The target is a DUF695 domain-containing protein from Actinomycetota, and the sequence used here may be just one domain of it. The site is mostly helical surface, mixing aromatic and aliphatic side chains with charged ones, together with some loop residues.

Target sequence: MSSRAMTVTFHKRGRGCGWTALRPPRSVVPGPTMAAGGDLPHDLYTFVIEDALDIEHGFWGCVAAGATFKTLGRKRTPQGKAVISRYLEELDAAEARVNDIYFAWRAGKETELDDELDSMLDRWRSMPDGGDLVLEWRTTRPASGRRTSR

The starting design is a 70-residue minibinder with three helices: NKAEHLEKIVEIFKRLFKEYGKGANSYYIDAHFPELAFSLLEKGPSLEEVEKAIKKWIKELKEKYEKEDQ

Predicted complex (target, then binder):
């Protein structure tokens, strides 16, 4: 029996990137609008890297599990805080790995995810201001040795 | 060059973040850093000025998020 994936819609808003996640079965999780610091927004490149590396409980995996992260002006829940506490070591490791890859890529160094990051940058740059980009965050069961993050 | 400068800015951030940025709000501080890093790269301050700016910025954000949680 397959599970439905969380979908994340990234909102291009001026120099900012917001997001909204639809977490199955019917939860809508609003994200903050964060400044887009370069050309590929932090929340978007985190998504790309965590997905490509099959990181289960990085930022986006924790959002899928119900985490409520601190943002300016937003309330957290005890249940959402508990998810973060449960996976804190994995979250910290994912954060460090994502940063290492992103900043190497931005510096022009070869990374293992150049194709994925270049492709997403092209998609993001092509979007008009006010546009939306929909991506699937999947709890993927292994399929006969094939990897979905290829 | 700019790639080398970015690497130096990132190394300063990693050190200062480890020293001052850890805690319940570390994820939100990290999310803000790319904007700061590229602003600093464009403005071209000395590495000493970069260190002061990053240190101040981490402390201000950490304090702001801690007030939000109270």
């Amino acid at each position: 029996m397959s599970s439905r994936a969380m979908t994340v819609t990234f909102h291009k808003r001026g120099r900012g990137c917001g997001w909204t996640a639809l977490r199955p079965p019917r939860s809508v999780v609003p994200g903050p609008t964060m400044a887009a610091g370069g050309d590929l927004p932090h929340d978007l490149y985190t998504f790309v890297i965590e997905d490509a590396l099959d990181i289960e409980h990085g930022f986006w995996g924790c959002v899928a599990a119900g985490a409520t992260f601190k943002t300016l002006g937003r309330k957290r829940t005890p249940q959402g805080k508990a998810v973060i506490s449960r996976y804190l070591e994995e979250l910290d490791a994912a954060e460090a790995r994502v940063n290492d890859i992103y900043f190497a890529w931005r510096a022009g160094k070869e990374t293992e995810l150049d194709d994925e990051l270049d492709s997403m940058l092209d998609r993001w740059r092509s979007m008009p201001d006010g546009g939306d980009l929909v991506l699937e965050w999947r709890t993927t069961r292994p399929a006969s040795g094939r990897r979905t993050s290829r | 060059n700019k790639a080398e400068h970015l690497e130096k800015i990132v190394e300063i951030f990693k050190r200062l973040f480890k020293e001052y940025g850890k805690g319940a709000n570390s994820y939100y501080i990290d999310a803000h850093f790319p904007e700061l890093a590229f602003s600093l790269l464009e403005k071209g301050p000395s590495l000493e000025e970069v260190e002061k700016a990053i240190k101040k910025w981490i402390k201000e954000l950490k304090e702001k998020y801690e007030k939000e949680d109270q």

All structures here are computed models, and the binding outcomes are predictions drawn from them, not measurements. Each mutant is made from, and compared with, the best design so far, called the template. Substitutions are always in the binder.

## Mutant 1: Tyr27Leu

The Tyr27Leu variant, modelled with the target, is seemingly a weaker binder. Tyr27, in helix 2, rests against target Phe69. With leucine the binder has no reliable placement, suggesting that a smaller aliphatic group cannot replace the ring.

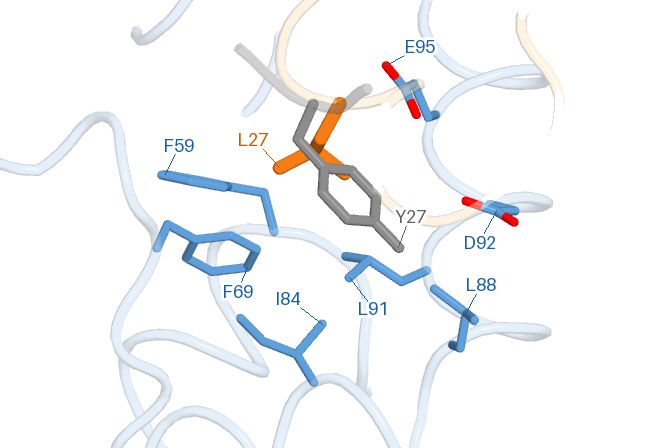
Tyr27Leu near target Phe59, Phe69 and Leu91, with the old side chain gray, the new one orange and target residues blue. Only one of the repeated predictions is pictured each time, with dashes for its possible hydrogen bonds; the text counts only contacts that most of the models share.

## Mutant 2: His32Asn

With His32Asn, the binder is expected to bind much as before. His32 in helix 2 lies against target Met34, which asparagine only grazes, so that contact appears to matter little. The template stays.

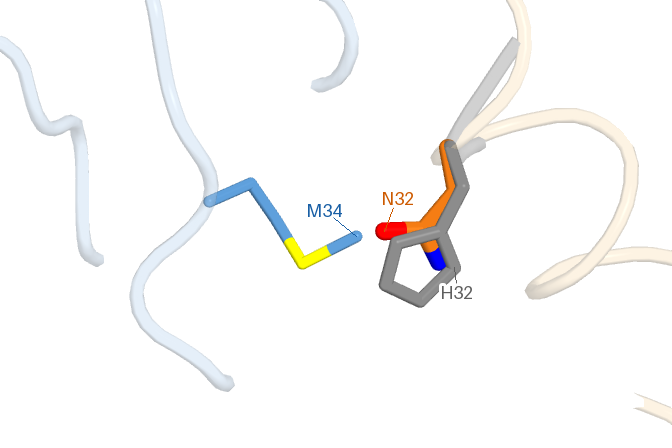
His32Asn beside target Met34.

## Mutant 3: Ala3Arg, Tyr27Ile, Phe38Leu

Together, Ala3Arg, Tyr27Ile and Phe38Leu weaken predicted affinity. In the template, Ala3 in helix 1 brushes target Ala107, while in helix 2 Tyr27 meets target Phe69 and Phe38 meets target Phe103 and Arg106. The mutant's position on the target is uncertain. Losing aromatic rings is a plausible cause, but no single substitution can be blamed.

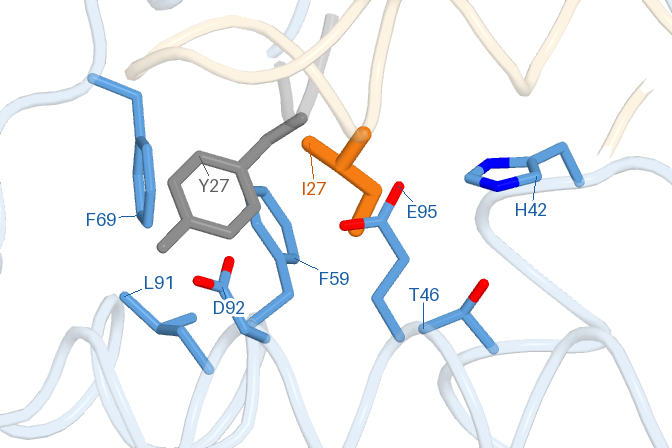
Tyr27Ile among target residues including Phe59, Phe69 and Leu91.

## Mutant 4: Glu7Leu

The binder bearing Glu7Leu is predicted to stick far better than the template. Glu7 in helix 1 forms a salt bridge with target Lys109, whereas leucine nestles against target Phe103, Ala107 and Lys109. Covering this largely nonpolar patch is probably worth more than an ion pair that competes with water. Binder Asp30 also gains a hydrogen bond to target His42. This mutant becomes the template.

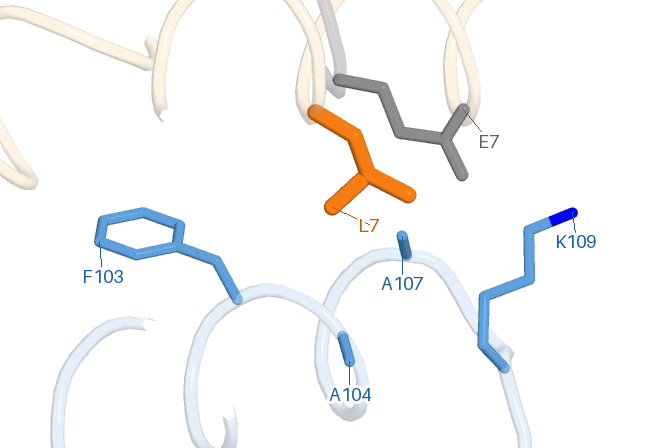
Glu7Leu with target Phe103, Ala104, Ala107 and Lys109.

## Mutant 5: Lys22Arg

The computed outcome for Lys22Arg, relative to the template, is a loss. Lys22, in a loop, both lies against target Asp92 and forms a salt bridge with it. Arginine keeps the bridge without the close packing, so shape may matter here as well as charge.

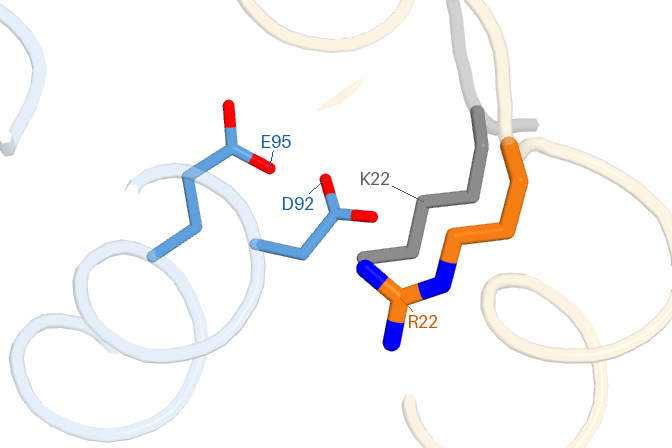
Lys22Arg near target Asp92 and Glu95.

## Mutant 6: Asn25Tyr, Asp30Gln, Leu61Lys

The variant with Asn25Tyr, Asp30Gln and Leu61Lys is, as modelled, a stronger binder. Loop residue Asn25 grazes target Lys70, and the tyrosine makes no lasting contact in this model. Neither residue at position 61, in helix 3, engages the target. Asp30 in helix 2 hydrogen-bonds to target His42 and Asn99. Glutamine instead bonds to the backbone of target Asp92, lies along Glu95 and Ala96, and has a backbone hydrogen bond with Asn99.

The binder also shifts. Its Ser26 trades a hydrogen bond with target Glu95 for one with Asp92, and its Tyr27 loses a bond to target Asp43 while gaining contact with Leu91 and a backbone bond to Asp92. Removing a negative charge beside acidic target residues may help, though the credit cannot be divided. All three substitutions enter the template.

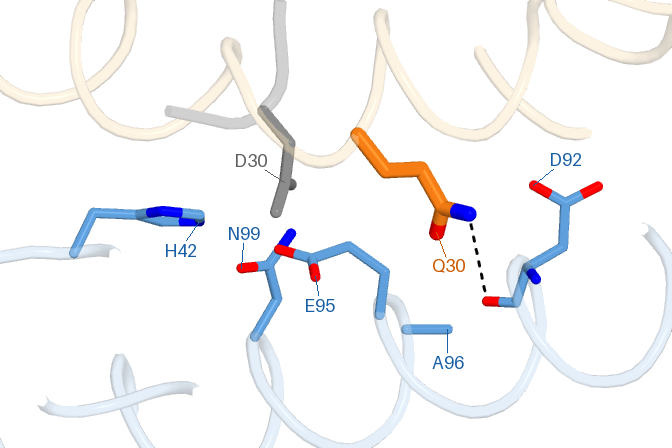
Asp30Gln with target His42, Asp92, Glu95, Ala96 and Asn99.

## Mutant 7: Tyr65Arg

With Tyr65Arg, the binder is expected to bind far less avidly. Tyr65 in helix 3 leans on target Lys70, and the mutant finds no dependable binding position. Arginine removes the ring and would put a positive charge near a lysine, either of which could be costly.

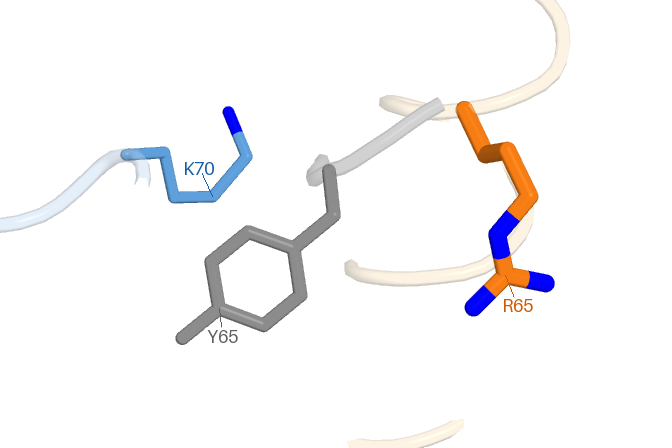
Tyr65Arg beside target Lys70, with the variant laid onto the template's pose.

## Mutant 8: Leu7Glu, Gln30Tyr, Ala31Ser

Combining Leu7Glu, Gln30Tyr and Ala31Ser sharply weakens predicted affinity. Position 7 exchanges packing against target Ala107 and Lys109 for the old salt bridge. Tyr30 touches target Glu95 and Asn99 but lacks glutamine's hydrogen bonds. In the same helix, Ser31 rests on target His42, without alanine's backbone bond to it or its contact with Glu95. Undoing Glu7Leu probably contributes, but the other substitutions may too.

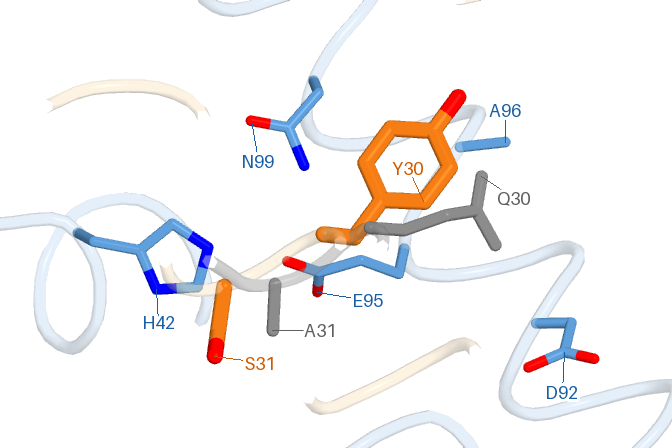
Gln30Tyr and Ala31Ser near target His42, Asp92, Glu95 and Asn99.

## Mutant 9: Phe33Ala

The binder bearing Phe33Ala is predicted to stick far worse than the template. Phe33 in helix 2 sits against target Phe103, and with alanine no convincing complex emerges. A methyl group presumably leaves a gap in the nonpolar cluster around that target ring.

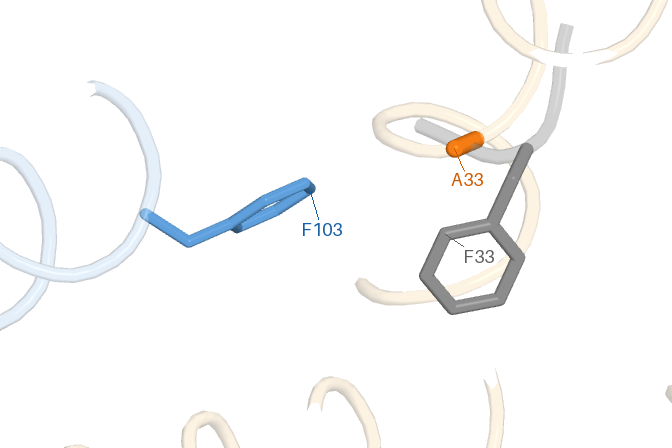
Phe33Ala beside target Phe103.

## Mutant 10: Ala37Pro

For Ala37Pro, the computed outcome is a large loss. Ala37 also touches target Phe103, and the mutant cannot be placed with any certainty. Proline lacks the amide hydrogen needed for helical hydrogen bonding, so it likely distorts helix 2 at this contact.

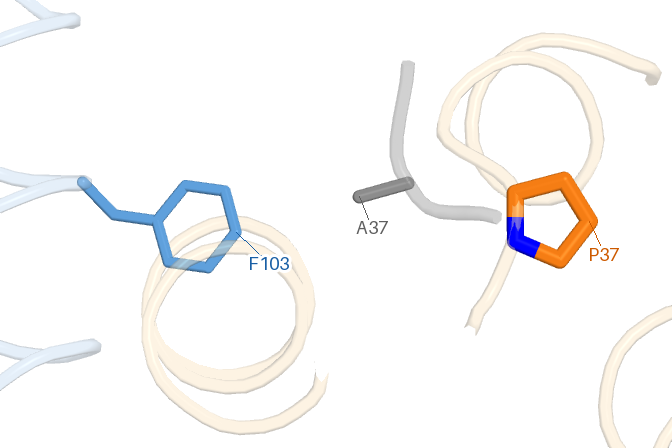
Ala37Pro beside target Phe103, with the variant laid onto the template's pose.

## Mutant 11: Ala24Pro

The Ala24Pro variant, modelled in the complex, appears to be a stronger binder. Both residues only skim target Leu88, and binder Asp69 loses a salt bridge to target Arg76, so the contacts do not explain the gain. Position 24 is in the loop before helix 2, where proline may hold the backbone in a useful shape. The template now includes Pro24.

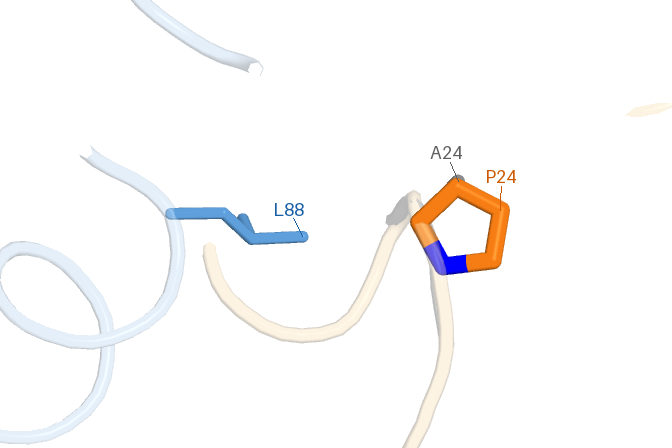
Ala24Pro near target Leu88.

## Mutant 12: Pro24Phe

With Pro24Phe, the binder is expected to bind less avidly. Proline skims target Leu88, and phenylalanine adds only glancing contact with Ile84 and Ser85. Binder Tyr25 leaves target Lys70, Ser26 loses its bond to target Asp92, and Tyr27 moves from target Phe59 toward Ile84 and Leu88. The added bulk seems not to repay the loss of proline's constraint.

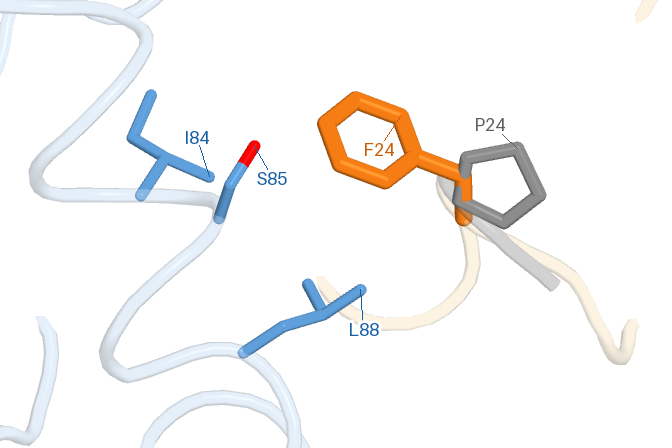
Pro24Phe near target Ile84, Ser85 and Leu88.

## Mutant 13: Leu7Glu, Pro34Ser, Lys61Ile

Leu7Glu, Pro34Ser and Lys61Ile together greatly weaken predicted affinity. Glu7 keeps leucine's contacts with target Ala107 and Lys109 and adds a salt bridge. In helix 2, Ser34 hydrogen-bonds to target Tyr45 but gives up proline's contact with Phe103. Position 61 still has no lasting target contact. The new polar interactions seem a poor exchange for nonpolar surface, although the individual effects are not separated.

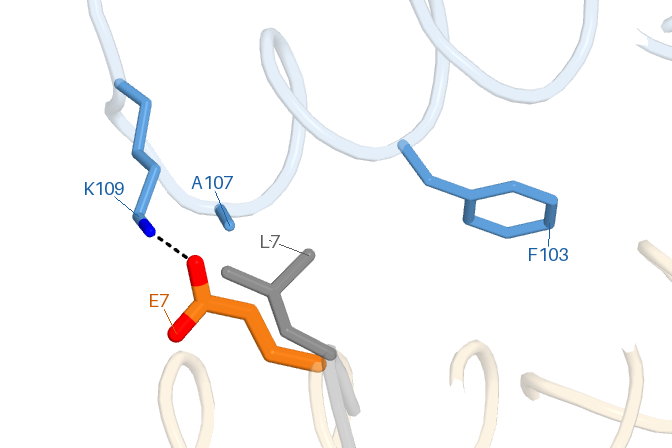
Leu7Glu with target Phe103, Ala107 and Lys109.

## Mutant 14: Val10Leu

The binder bearing Val10Leu is predicted to stick about as well as the template. Val10 in helix 1 touches target Phe103, and leucine does the same while also reaching Asn99. Either aliphatic residue apparently serves, and valine is kept.

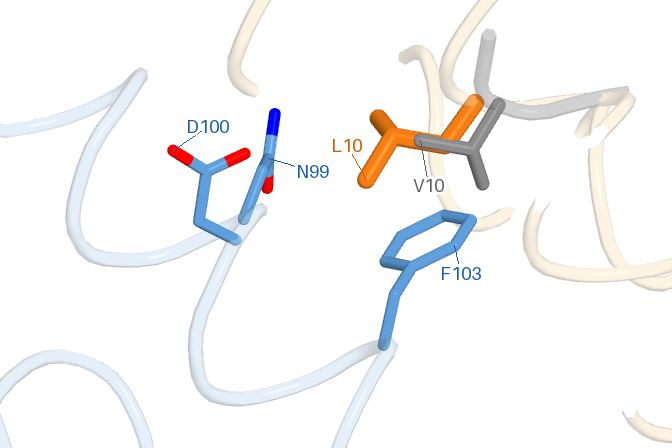
Val10Leu with target Asn99, Asp100 and Phe103.

## Mutant 15: Gln30Arg

The computed outcome for Gln30Arg is a wash. Arginine replaces glutamine's hydrogen bond to the backbone of target Asp92 with a salt bridge to that residue, and keeps the contacts with Glu95, Ala96 and Asn99. Nearby, binder Tyr27 changes some partners and Tyr28 leaves target Phe69, which may offset any benefit from the charge. Gln30 stays.

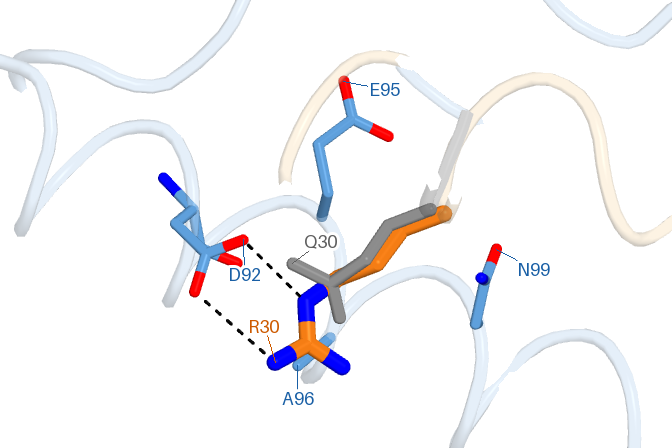
Gln30Arg with target Asp92, Glu95, Ala96 and Asn99.

## Mutant 16: Pro24Met

Modelled with the target, the Pro24Met variant looks like a weaker binder. Methionine brushes target Ser85 as well as the Leu88 that proline skims. Binder Tyr28 gains contact with target Thr71 and Asp69 regains its bridge to target Arg76, so the contacts do not account for the loss. With alanine, phenylalanine and methionine all trailing proline, loop rigidity is the likeliest explanation.

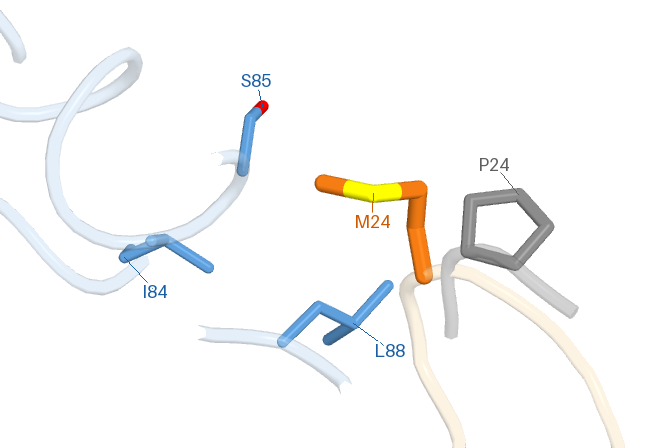
Pro24Met near target Ile84, Ser85 and Leu88.

## Mutant 17: Tyr27Phe

With Tyr27Phe, the binder is expected to bind about as before. Both rings fit against target Phe59, Phe69, Leu91 and Glu95, and the backbone bond to Asp92 persists. The hydroxyl therefore looks dispensable. The template keeps tyrosine.

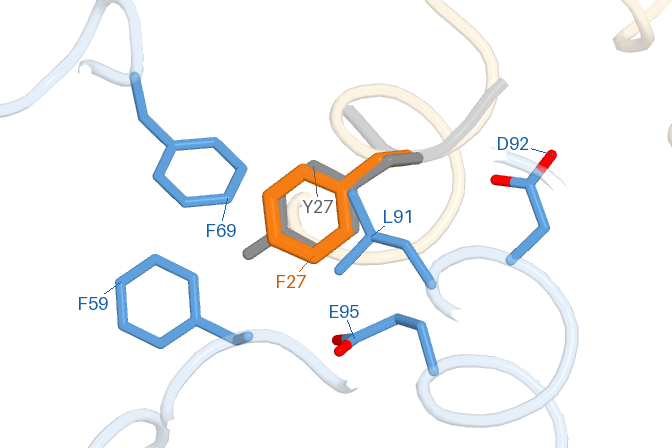
Tyr27Phe with target Phe59, Phe69, Leu91, Asp92 and Glu95.

## Mutant 18: Tyr27Gly, Glu68Pro, Asp69Asn

Tyr27Gly, Glu68Pro and Asp69Asn together weaken predicted affinity severely. Glycine vacates the ring's pocket, only grazing target Asp92 and Glu95. At the end of helix 3, Glu68 and Asp69 form salt bridges with target Lys70, and neither replacement holds any contact. Glycine and proline may also destabilize their helices, so several causes are possible.

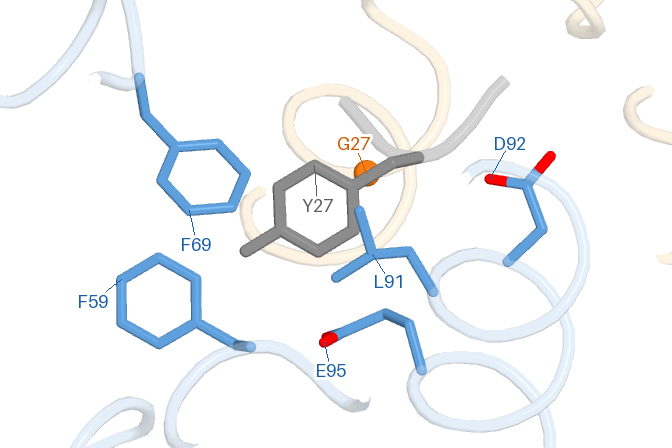
Tyr27Gly with target Phe59, Phe69, Leu91, Asp92 and Glu95.

## The best design

The best design is mutant 11, which carries Glu7Leu, Ala24Pro, Asn25Tyr, Asp30Gln and Leu61Lys. It is predicted to bind far better than the starting design, and its interface is modelled with confidence.

Final sequence: NKAEHLLKIVEIFKRLFKEYGKGPYSYYIQAHFPELAFSLLEKGPSLEEVEKAIKKWIKEKKEKYEKEDQ

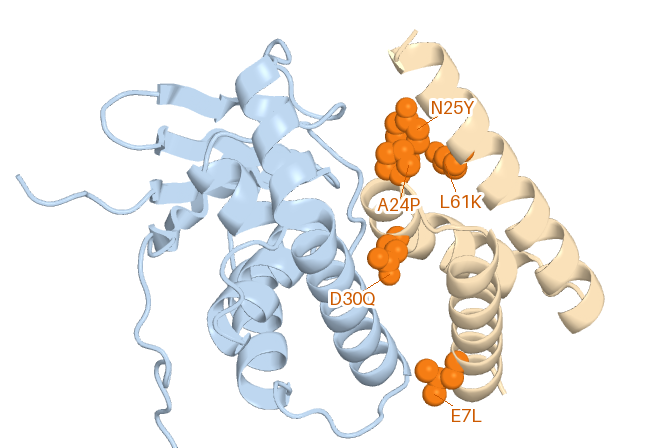
The final complex, with the target pale blue, the binder pale orange and side chains that differ from the start as orange spheres.

## What the target wants

The predictions favor nonpolar cover around target Phe103 and Ala107, supplied by binder Ala3, Leu6, Leu7, Val10, Phe33, Pro34, Ala37 and Phe38. Leucine is much preferred to glutamate at position 7, position 33 appears to need its large side chain, and position 10 accepts valine or leucine. Binder Lys14 borders this patch, pairing with target Asp100.

They also favor an aromatic ring, tyrosine or phenylalanine, at binder position 27, against target Phe59, Phe69 and Leu91. Along target Asp92 and Glu95, glutamine or arginine suits position 30, and lysine outdoes arginine at position 22. Proline is the best residue tried at loop position 24. Target Lys70 is met by binder Tyr25, Tyr28 and Tyr65, with Glu68 and Asp69 supplying opposite charge, though of these only Tyr65 is tested alone.

The models argue against shrinking the rings at binder positions 27 and 33, placing arginine at 65 near target Lys70, putting proline at 37 within helix 2, and trading nonpolar cover at position 7 for a salt bridge.